# Replacing residues in an antibody against a zinc ribbon domain-containing protein

Target, a zinc ribbon domain-containing protein from Solirubrobacterales: MTMSDDDLHARRDALAARVADLTWDLGGLAYEMAIRDHFRLDVLVKRAAILQEADAELGEVERLLHMQETGTTGACRSCGAVHSRGAVFCWQCGAGLMEVQPAAP

Starting antibody Fv, with heavy (HC) and light (LC) chains each numbered sequentially: VH: QVQLQQSGSEMARPGASVKLPCKASGDSLTYYFMHWVKQRHGHGPEWIGNIEPEVDYTNYAEKFKNKVTLTVDRSSRTVYMHLSRLTSEDSAVYYCTRWPPAEDRFYWGQGTSLTVSS VL: DILMTQTPLSLPVSLGDQASISCRSSQNLLNSLGDTFLEWYLQRPGQSPKLLIYKVSNRASGVPDRFSGSGSGTDFTLKISRVEAEDLGIYYCFQPSHLPLTFGGGTKLEIK

Computed backbone of the complex, before any changes:
């Protein structure tokens, strides 16, 4: 199975919406804690970690989209997912990849 | 309009346990603290506690710490209030409520009427 | 815990009367933002509590202007300038600022 350019754009849009929602939620949580005079930094840090994980996934998808634009990609033999030339494992299915050498300058 | 969905009526025997659901609905909802309130017939409301459902962080009023446990089922986006070792004093209406930051007020479910009788 | 004491427990009125309900907190309700939060609710039989007033004196959306809230420190008042039949029920004050969150014991507004 191959993740198409349209699938990557759809996933980017979904992750961007999720990051926006998580950012808003973190602010709202902090606000409610302030109203209640009951700050729990450990709770805020746990919620921020959830946001950081989503943001990191968004960044990876955006990196893959950029690489499609520049032609510096390969495809996983197992699932067809697009990956960077230096990737060791498929980001989608976890299969091992052959390292792709860049074209000579 | 009601955006917190609760069951209408629940019945249980003394000594048993019960699990009361509260499901948030609507596309404008965010997951902040969900609060629970008990109101016995002829009595004023009492705050039971709250849960932050994404990380399962809970606070309980001291009176309820050994009676109530709040949990979440993230797949169904439902918060549950568990009541244990039921007595007739647990017969009450139980409300779930939440506080959207932009509105500076609580929004209430319609309540679940729990009857504990033999 | 902050105790919220309401007086009177029962307030008999005739329609058209002015009504006044008192709520006293056992300590100042100031939160860490420097705001004072106190809410008033009306509960009619068989219904969920309906918010009337928030932040001491602000009317909630759709609440008639015959309802007004006031107060500071530990002493708060709800006034109804002209009681109508739909205003009958039990009024609760509520502090939403300090865990555990606490309600007053209620004031029943009823016909003489």
């Amino acid at each position: 199975m191959t993740m198409s350019d349209d699938d990557l754009h759809a996933r980017r849009d979904a992750l961007a919406a999720r990051v926006a929602d998580l950012t808003w939620d973190l602010g709202g949580l902090a606000y409610e804690m302030a109203i209640r005079d009951h700050f729990r930094l450990d709770v805020l840090v746990k919620r921020a970690a959830i946001l950081q994980e989503a943001d990191a996934e968004l960044g990876e998808v955006e990196r893959l989209l950029h690489m499609q634009e520049t032609g510096t990609t390969g495809a996983c033999r197992s699932c067809g997912a697009v990956h960077s030339r230096g990737a060791v494992f498929c980001w989608q299915c976890g299969a091992g990849l052959m390292e792709v050498q860049p074209a000579a300058p | 309009q009601v955006q917190l969905q609760q069951s209408g009526s629940e019945m249980a025997r003394p000594g048993a346990s019960v699990k009361l659901p509260c499901k948030a609905s609507g596309d404008s909802l965010t997951y902040y603290f969900m609060h629970w309130v008990k109101q016995r017939h002829g009595h004023g409301p009492e705050w039971i506690g709250n849960i932050e459902p994404e990380v399962d962080y809970t606070n309980y009023a001291e009176k309820f710490k050994n009676k109530v446990t709040l949990t979440v089922d993230r797949s169904s986006r439902t918060v549950y209030m568990h009541l244990s070792r039921l007595t007739s004093e647990d017969s009450a209406v139980y409300y779930c409520t939440r506080w959207p930051p932009a509105e500076d007020r609580f929004y209430w479910g319609q309540g679940t009427s729990l009857t504990v009788s033999s | 815990d902050i105790l919220m004491t309401q007086t009177p427990l029962s307030l008999p009125v005739s329609l058209g009367d002015q009504a006044s309900i008192s709520c006293r907190s056992s300590q100042n309700l100031l939160n860490s933002l420097g705001d004072t939060f106190l809410e008033w609710y009306l509960q009619r039989p068989g219904q969920s509590p309906k918010l009337l007033i928030y932040k001491v004196s602000n009317r909630a959306s759709g609440v008639p202007d015959r309802f007004s809230g006031s107060g500071s420190g530990t002493d708060f008042t709800l006034k109804i300038s002209r009681v109508e039949a739909e205003d009958l029920g039990i009024y609760y004050c509520f502090q939403p600022s300090h865990l555990p969150l606490t309600f007053g014991g209620g004031t029943k507004l009823e016909i003489k």

However plausible, all structures and binding effects here are computed predictions, not measurements.

## Round 1: HC W99F

Does the HC W99F variant bind more tightly than the starting design?

Prediction: No, binding is essentially unchanged. Like tryptophan, phenylalanine rests against target E32, I35 and R36, so the smaller ring seems sufficient. The starting design stays.

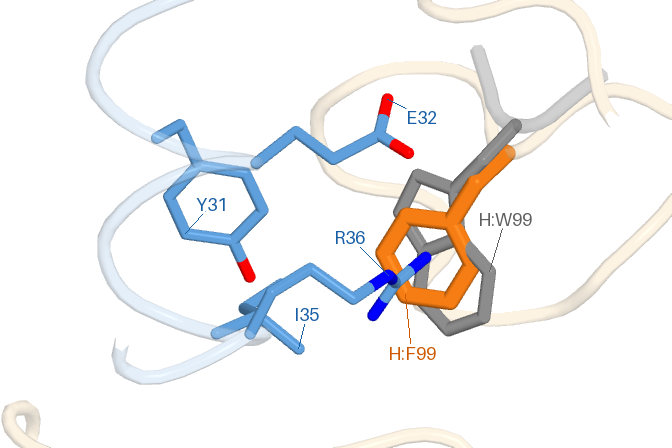
HC W99F, old side chain gray and new orange, with target E32, I35 and R36 in blue. In every panel, a dashed line is a polar contact in that particular model; the text goes by what most predictions agree on, which may be fewer bonds.

## Round 2: HC Y32D, HC F33Y, LC L33N

Do HC Y32D, HC F33Y and LC L33N loosen the antibody's hold?

Prediction: Yes, greatly. Originally, HC Y32 hydrogen-bonds to target W24, HC F33 meets target L29, E32 and M33, and LC L33 touches target Y31 and A34. The variant cannot be reliably placed and is dropped. Added polarity may spoil the packing.

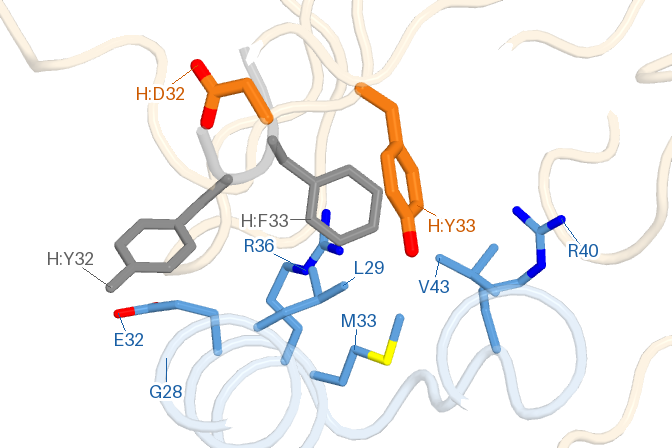
HC F33Y and Y32D with target G28, L29, E32 and M33.

## Round 3: HC E54L, HC W99F, LC P96G

Is the antibody a worse binder after HC E54L, HC W99F and LC P96G?

Prediction: No, it binds better. HC L54 keeps glutamate's contact with target R47 and adds I50, a natural hydrophobic partner. HC F99 loses target R36, while LC G96 preserves proline's backbone hydrogen bond to it. New hydrogen bonds link LC N31 and S32 to target I35 and D37, respectively. All three replacements carry forward, their separate effects unresolved.

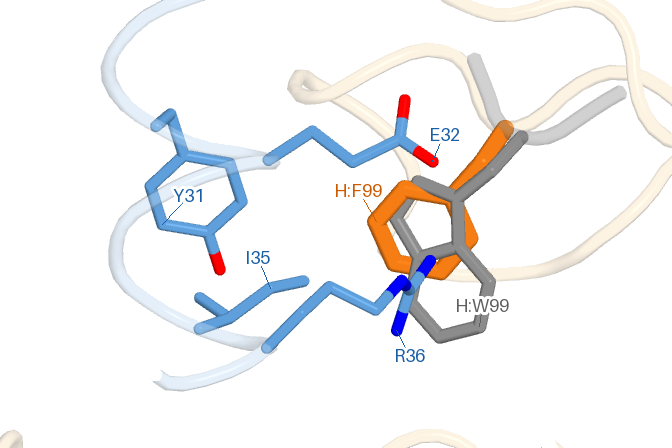
HC W99F with target E32, I35 and R36.

## Round 4: HC F33R, HC Y57F, LC S32R

Would HC F33R, HC Y57F and LC S32R help or hurt?

Prediction: Hurt, badly. No dependable binding arrangement emerges, and the set is discarded. Possible causes include placing a charge beside target L29 and M33 and removing the hydroxyl of HC Y57, which hydrogen-bonds to target H38 and R40.

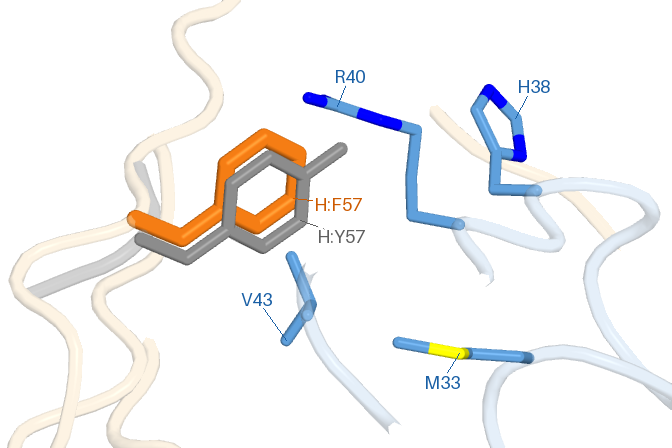
HC Y57F with target H38, R40 and V43.

## Round 5: HC L29E

Does HC L29E give tighter binding than the best design so far?

Prediction: No, binding barely changes. Neither residue touches the target consistently, and a new contact between HC N59 and target H38 brings no evident benefit. Leucine stays.

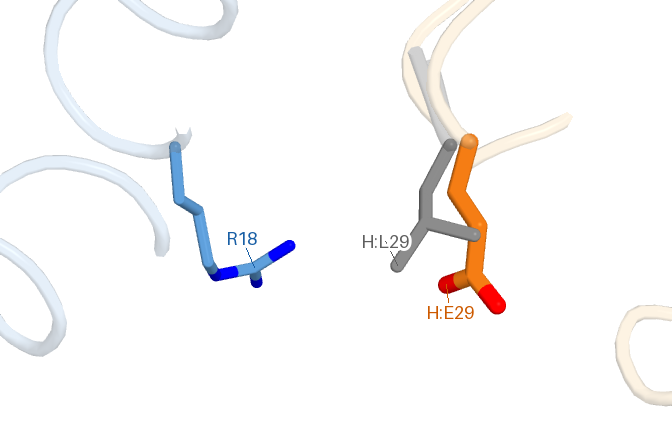
HC L29E with target R18.

## Round 6: HC L54W

Does HC L54W reduce the hold on the target?

Prediction: Yes, the hold is reduced. Both residues lie against target R47 and I50, so the contacts do not explain the loss. Tryptophan may be too bulky here, and leucine remains.

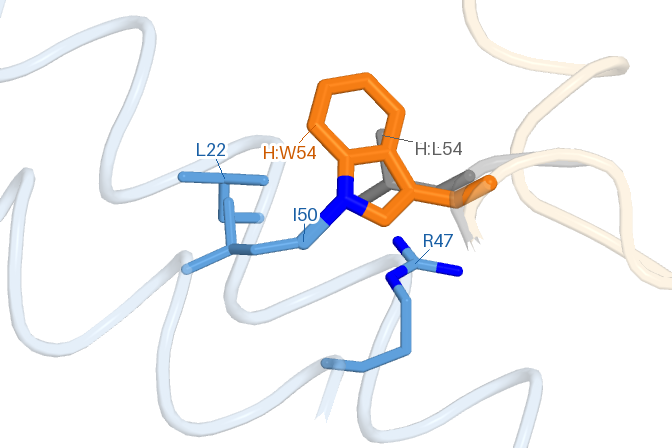
HC L54W with target L22, R47 and I50.

## Round 7: HC F99W, LC G96P

Is binding worse after the reversions HC F99W and LC G96P?

Prediction: Yes, it is worse. Tryptophan regains target R36 and proline keeps the backbone bond there, but the LC N31 and S32 hydrogen bonds from round 3 disappear. Since HC W99F alone changes little, LC G96 probably matters, by itself or with HC F99, perhaps through backbone flexibility. Both stay.

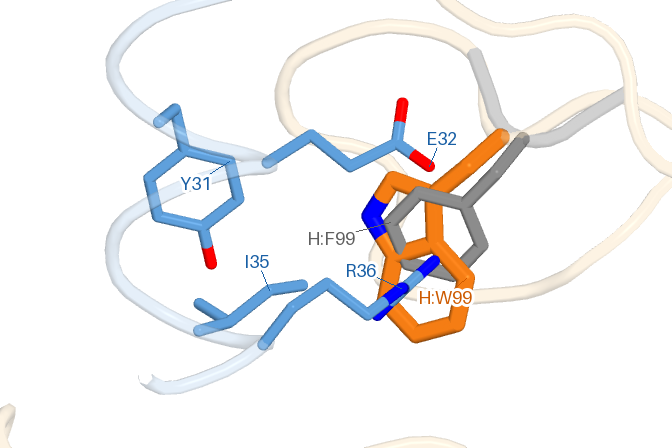
HC F99W with target E32, I35 and R36.

## Round 8: HC F33W

Would HC F33W help or hurt the interaction?

Prediction: Hurt. Either ring contacts target L29, E32 and M33, but with tryptophan, LC H98 loses touch with target D37. The larger ring may shift the fit, and phenylalanine is retained.

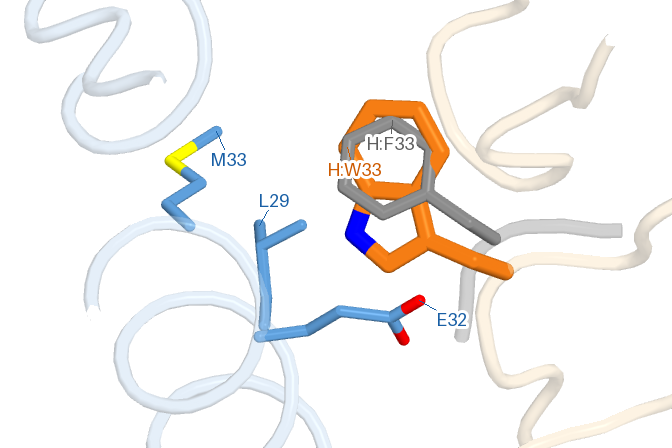
HC F33W with target L29, E32 and M33.

## Round 9: LC S32R

Does LC S32R alone tighten binding?

Prediction: No, binding is essentially unchanged. A salt bridge to target D37 replaces serine's hydrogen bonds, while LC N31 and H98 lose packing against target I35 and D37, respectively. These effects may cancel, and serine stays. Round 4's loss therefore probably stems from its HC replacements.

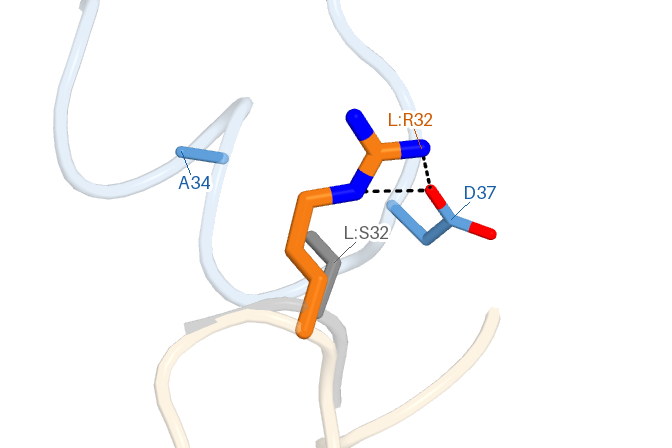
LC S32R with target A34 and D37.

## Round 10: HC T30H, HC L54I

Do HC T30H and HC L54I weaken the hold?

Prediction: No, the hold is about the same. Where threonine touches only target D25, histidine hydrogen-bonds to it and reaches D21 and W24. Isoleucine keeps target R47 but loses I50, possibly offsetting that gain. Neither is kept.

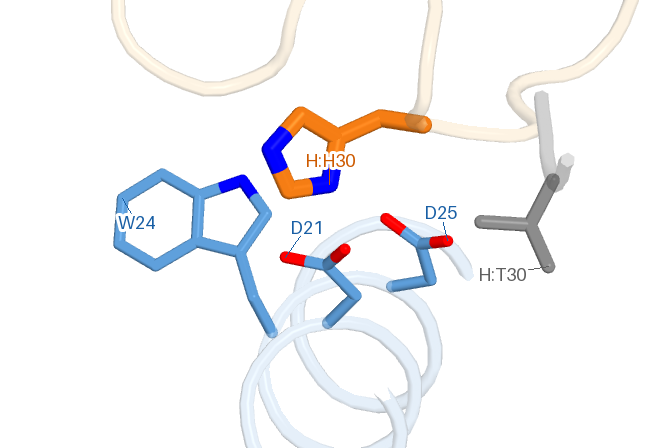
HC T30H with target D21, W24 and D25, the old binder superimposed on the new pose.

## Round 11: HC F33K, LC L33W, LC F37Y

Is the antibody a worse binder with HC F33K, LC L33W and LC F37Y?

Prediction: Yes, far worse. Beforehand, LC L33 and F37 both touch target I35; afterward, the antibody's placement is uncertain. Lysine beside the target's hydrophobic L29 and M33 is a plausible cause, though the larger LC residues could also interfere. None carries forward.

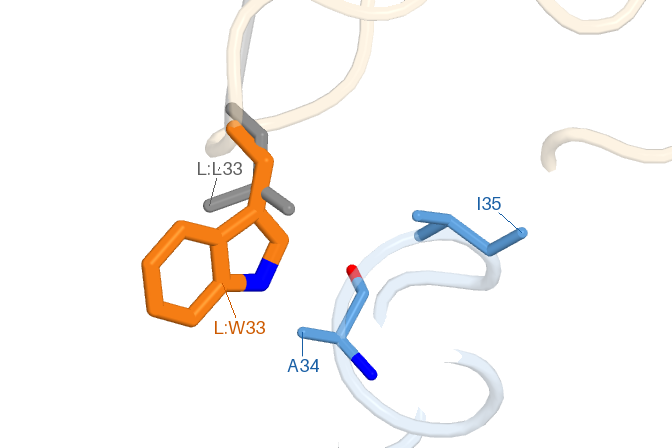
LC L33W with target A34 and I35, the variant superimposed on the earlier design's pose.

## Round 12: HC L29V, HC F106Y, LC L99F

Would HC L29V, HC F106Y and LC L99F help or hurt?

Prediction: Hurt, severely. HC V29 still makes no lasting contact, and LC F99 meets target R36 and H38 as leucine does. However, HC Y106 loses phenylalanine's contact with target R36, and HC D104 lets go of target Y31. The added hydroxyl may be responsible, but it is not tested alone. The set is dropped.

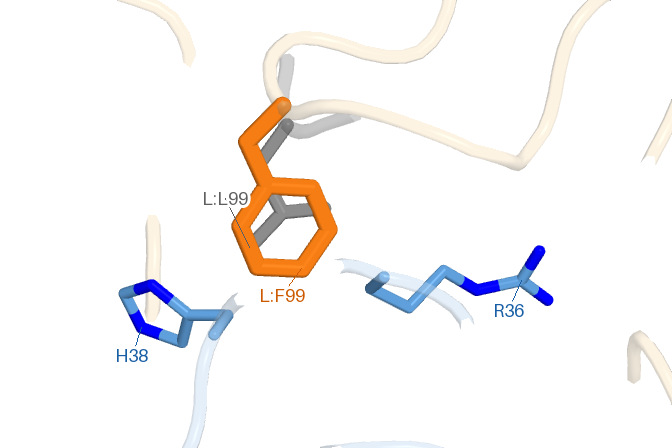
LC L99F with target R36 and H38.

## Round 13: HC P101V, LC F37S

Do HC P101V and LC F37S give tighter binding than the best design so far?

Prediction: Yes, binding is tighter. Proline touches target G28 and Y31, whereas valine covers Y31, E32 and I35. Serine only grazes target I35 and R36. The HC P100 backbone gains a hydrogen bond to target R36, although HC F99 loses its packing and HC D104 its bond to target Y31. The HC loop may be resettling into room left by LC F37. Both replacements carry forward.

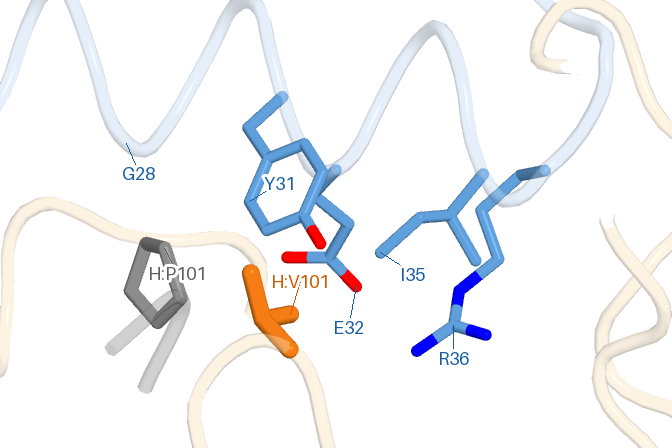
HC P101V with target G28, Y31, E32 and I35.

## Round 14: LC L99Y

Does LC L99Y reduce the antibody's hold?

Prediction: No, the hold is essentially unaffected. Tyrosine keeps leucine's contact with target H38 and adds R36. In a possibly even trade, HC N59 loses packing against target H38, and HC P100 its bond to target R36. Leucine stays.

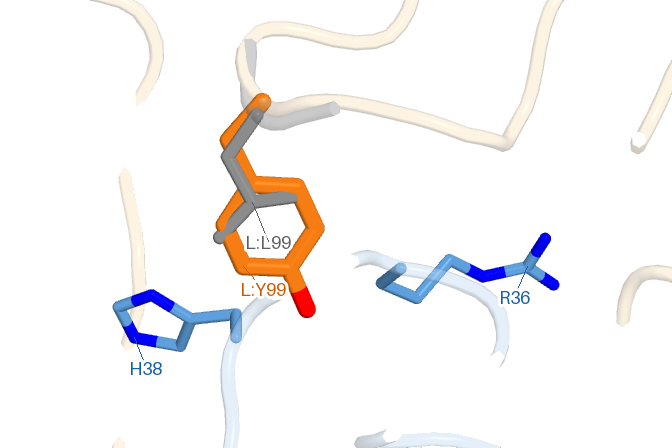
LC L99Y with target R36 and H38.

## Round 15: HC V55Y

Is binding worse after HC V55Y?

Prediction: Yes, much worse. Tyrosine keeps valine's contacts with target K46 and R47, reaches I50 and hydrogen-bonds to the K46 backbone. Yet HC Y57 and N59 lose packing against target H38, suggesting that the ring displaces its own loop. Valine remains.

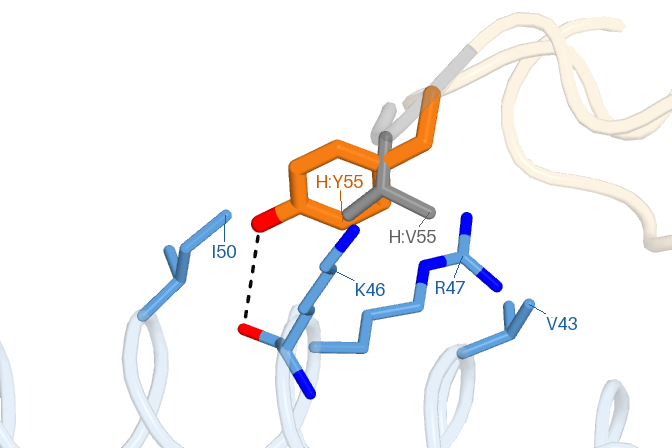
HC V55Y with target K46, R47 and I50.

## Round 16: HC Y31E

Would HC Y31E help or hurt the interaction?

Prediction: Help. Tyrosine touches target D25 and bonds through its backbone to target R47. Glutamate instead hydrogen-bonds to target W24, lies against W24, D25 and G28, and bonds backbone to backbone with target L29. HC T30 also gains hydrogen bonds to target D25 and R47. This network apparently outweighs repulsion between glutamate and target D25, and the replacement is kept.

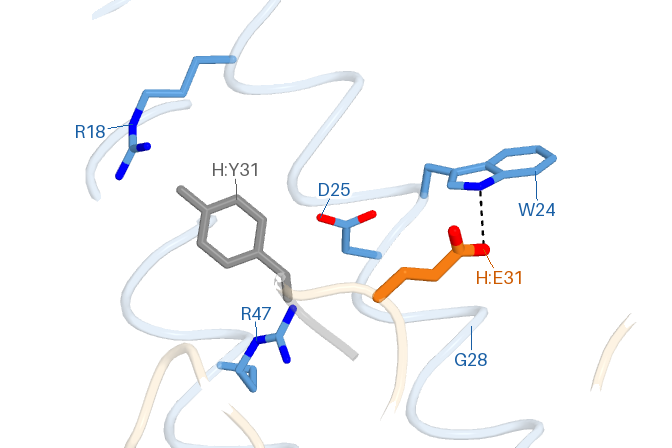
HC Y31E with target W24, D25, G28 and R47.

## The resulting design

The overall best design combines HC Y31E, E54L, W99F and P101V with LC F37S and P96G. Its interface is confidently modelled, and it is predicted to bind far better than the starting design.

Final sequence: VH: QVQLQQSGSEMARPGASVKLPCKASGDSLTEYFMHWVKQRHGHGPEWIGNIEPLVDYTNYAEKFKNKVTLTVDRSSRTVYMHLSRLTSEDSAVYYCTRFPVAEDRFYWGQGTSLTVSS VL: DILMTQTPLSLPVSLGDQASISCRSSQNLLNSLGDTSLEWYLQRPGQSPKLLIYKVSNRASGVPDRFSGSGSGTDFTLKISRVEAEDLGIYYCFQGSHLPLTFGGGTKLEIK

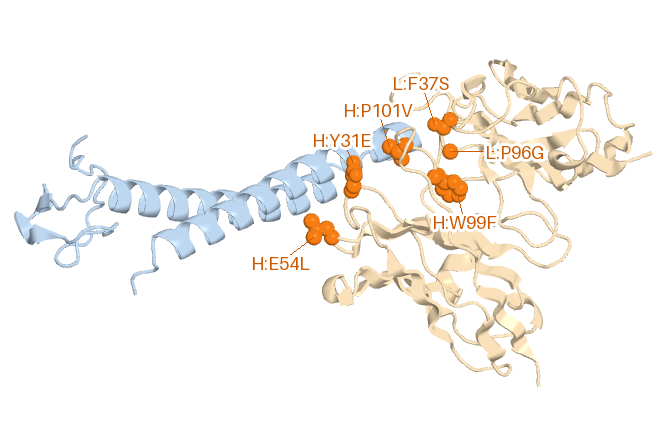
The final complex, target pale blue and binder pale orange, with side chains differing from the start as orange spheres.

## What this target wants

The predictions favor moderately sized hydrophobic side chains against the target's helices: HC F33 at target L29 and M33, HC L54 and V55 around target K46, R47 and I50, and HC V101 at target Y31 and I35, accompanied by small LC S37 and G96.

They favor polar partners around that core: HC T30 and E31 for target D25 and W24, HC H35 for target E32, acidic HC E52 for target R47, HC Y57 and N59 for target H38, and LC S32 for target D37. Backbone hydrogen bonds hold target R36.

They disfavor bulkier rings at HC 33, 54 and 55, and combinations that put a charge or hydroxyl at HC 33 or a hydroxyl at HC 106. An added contact is no assurance of better predicted binding when others are lost.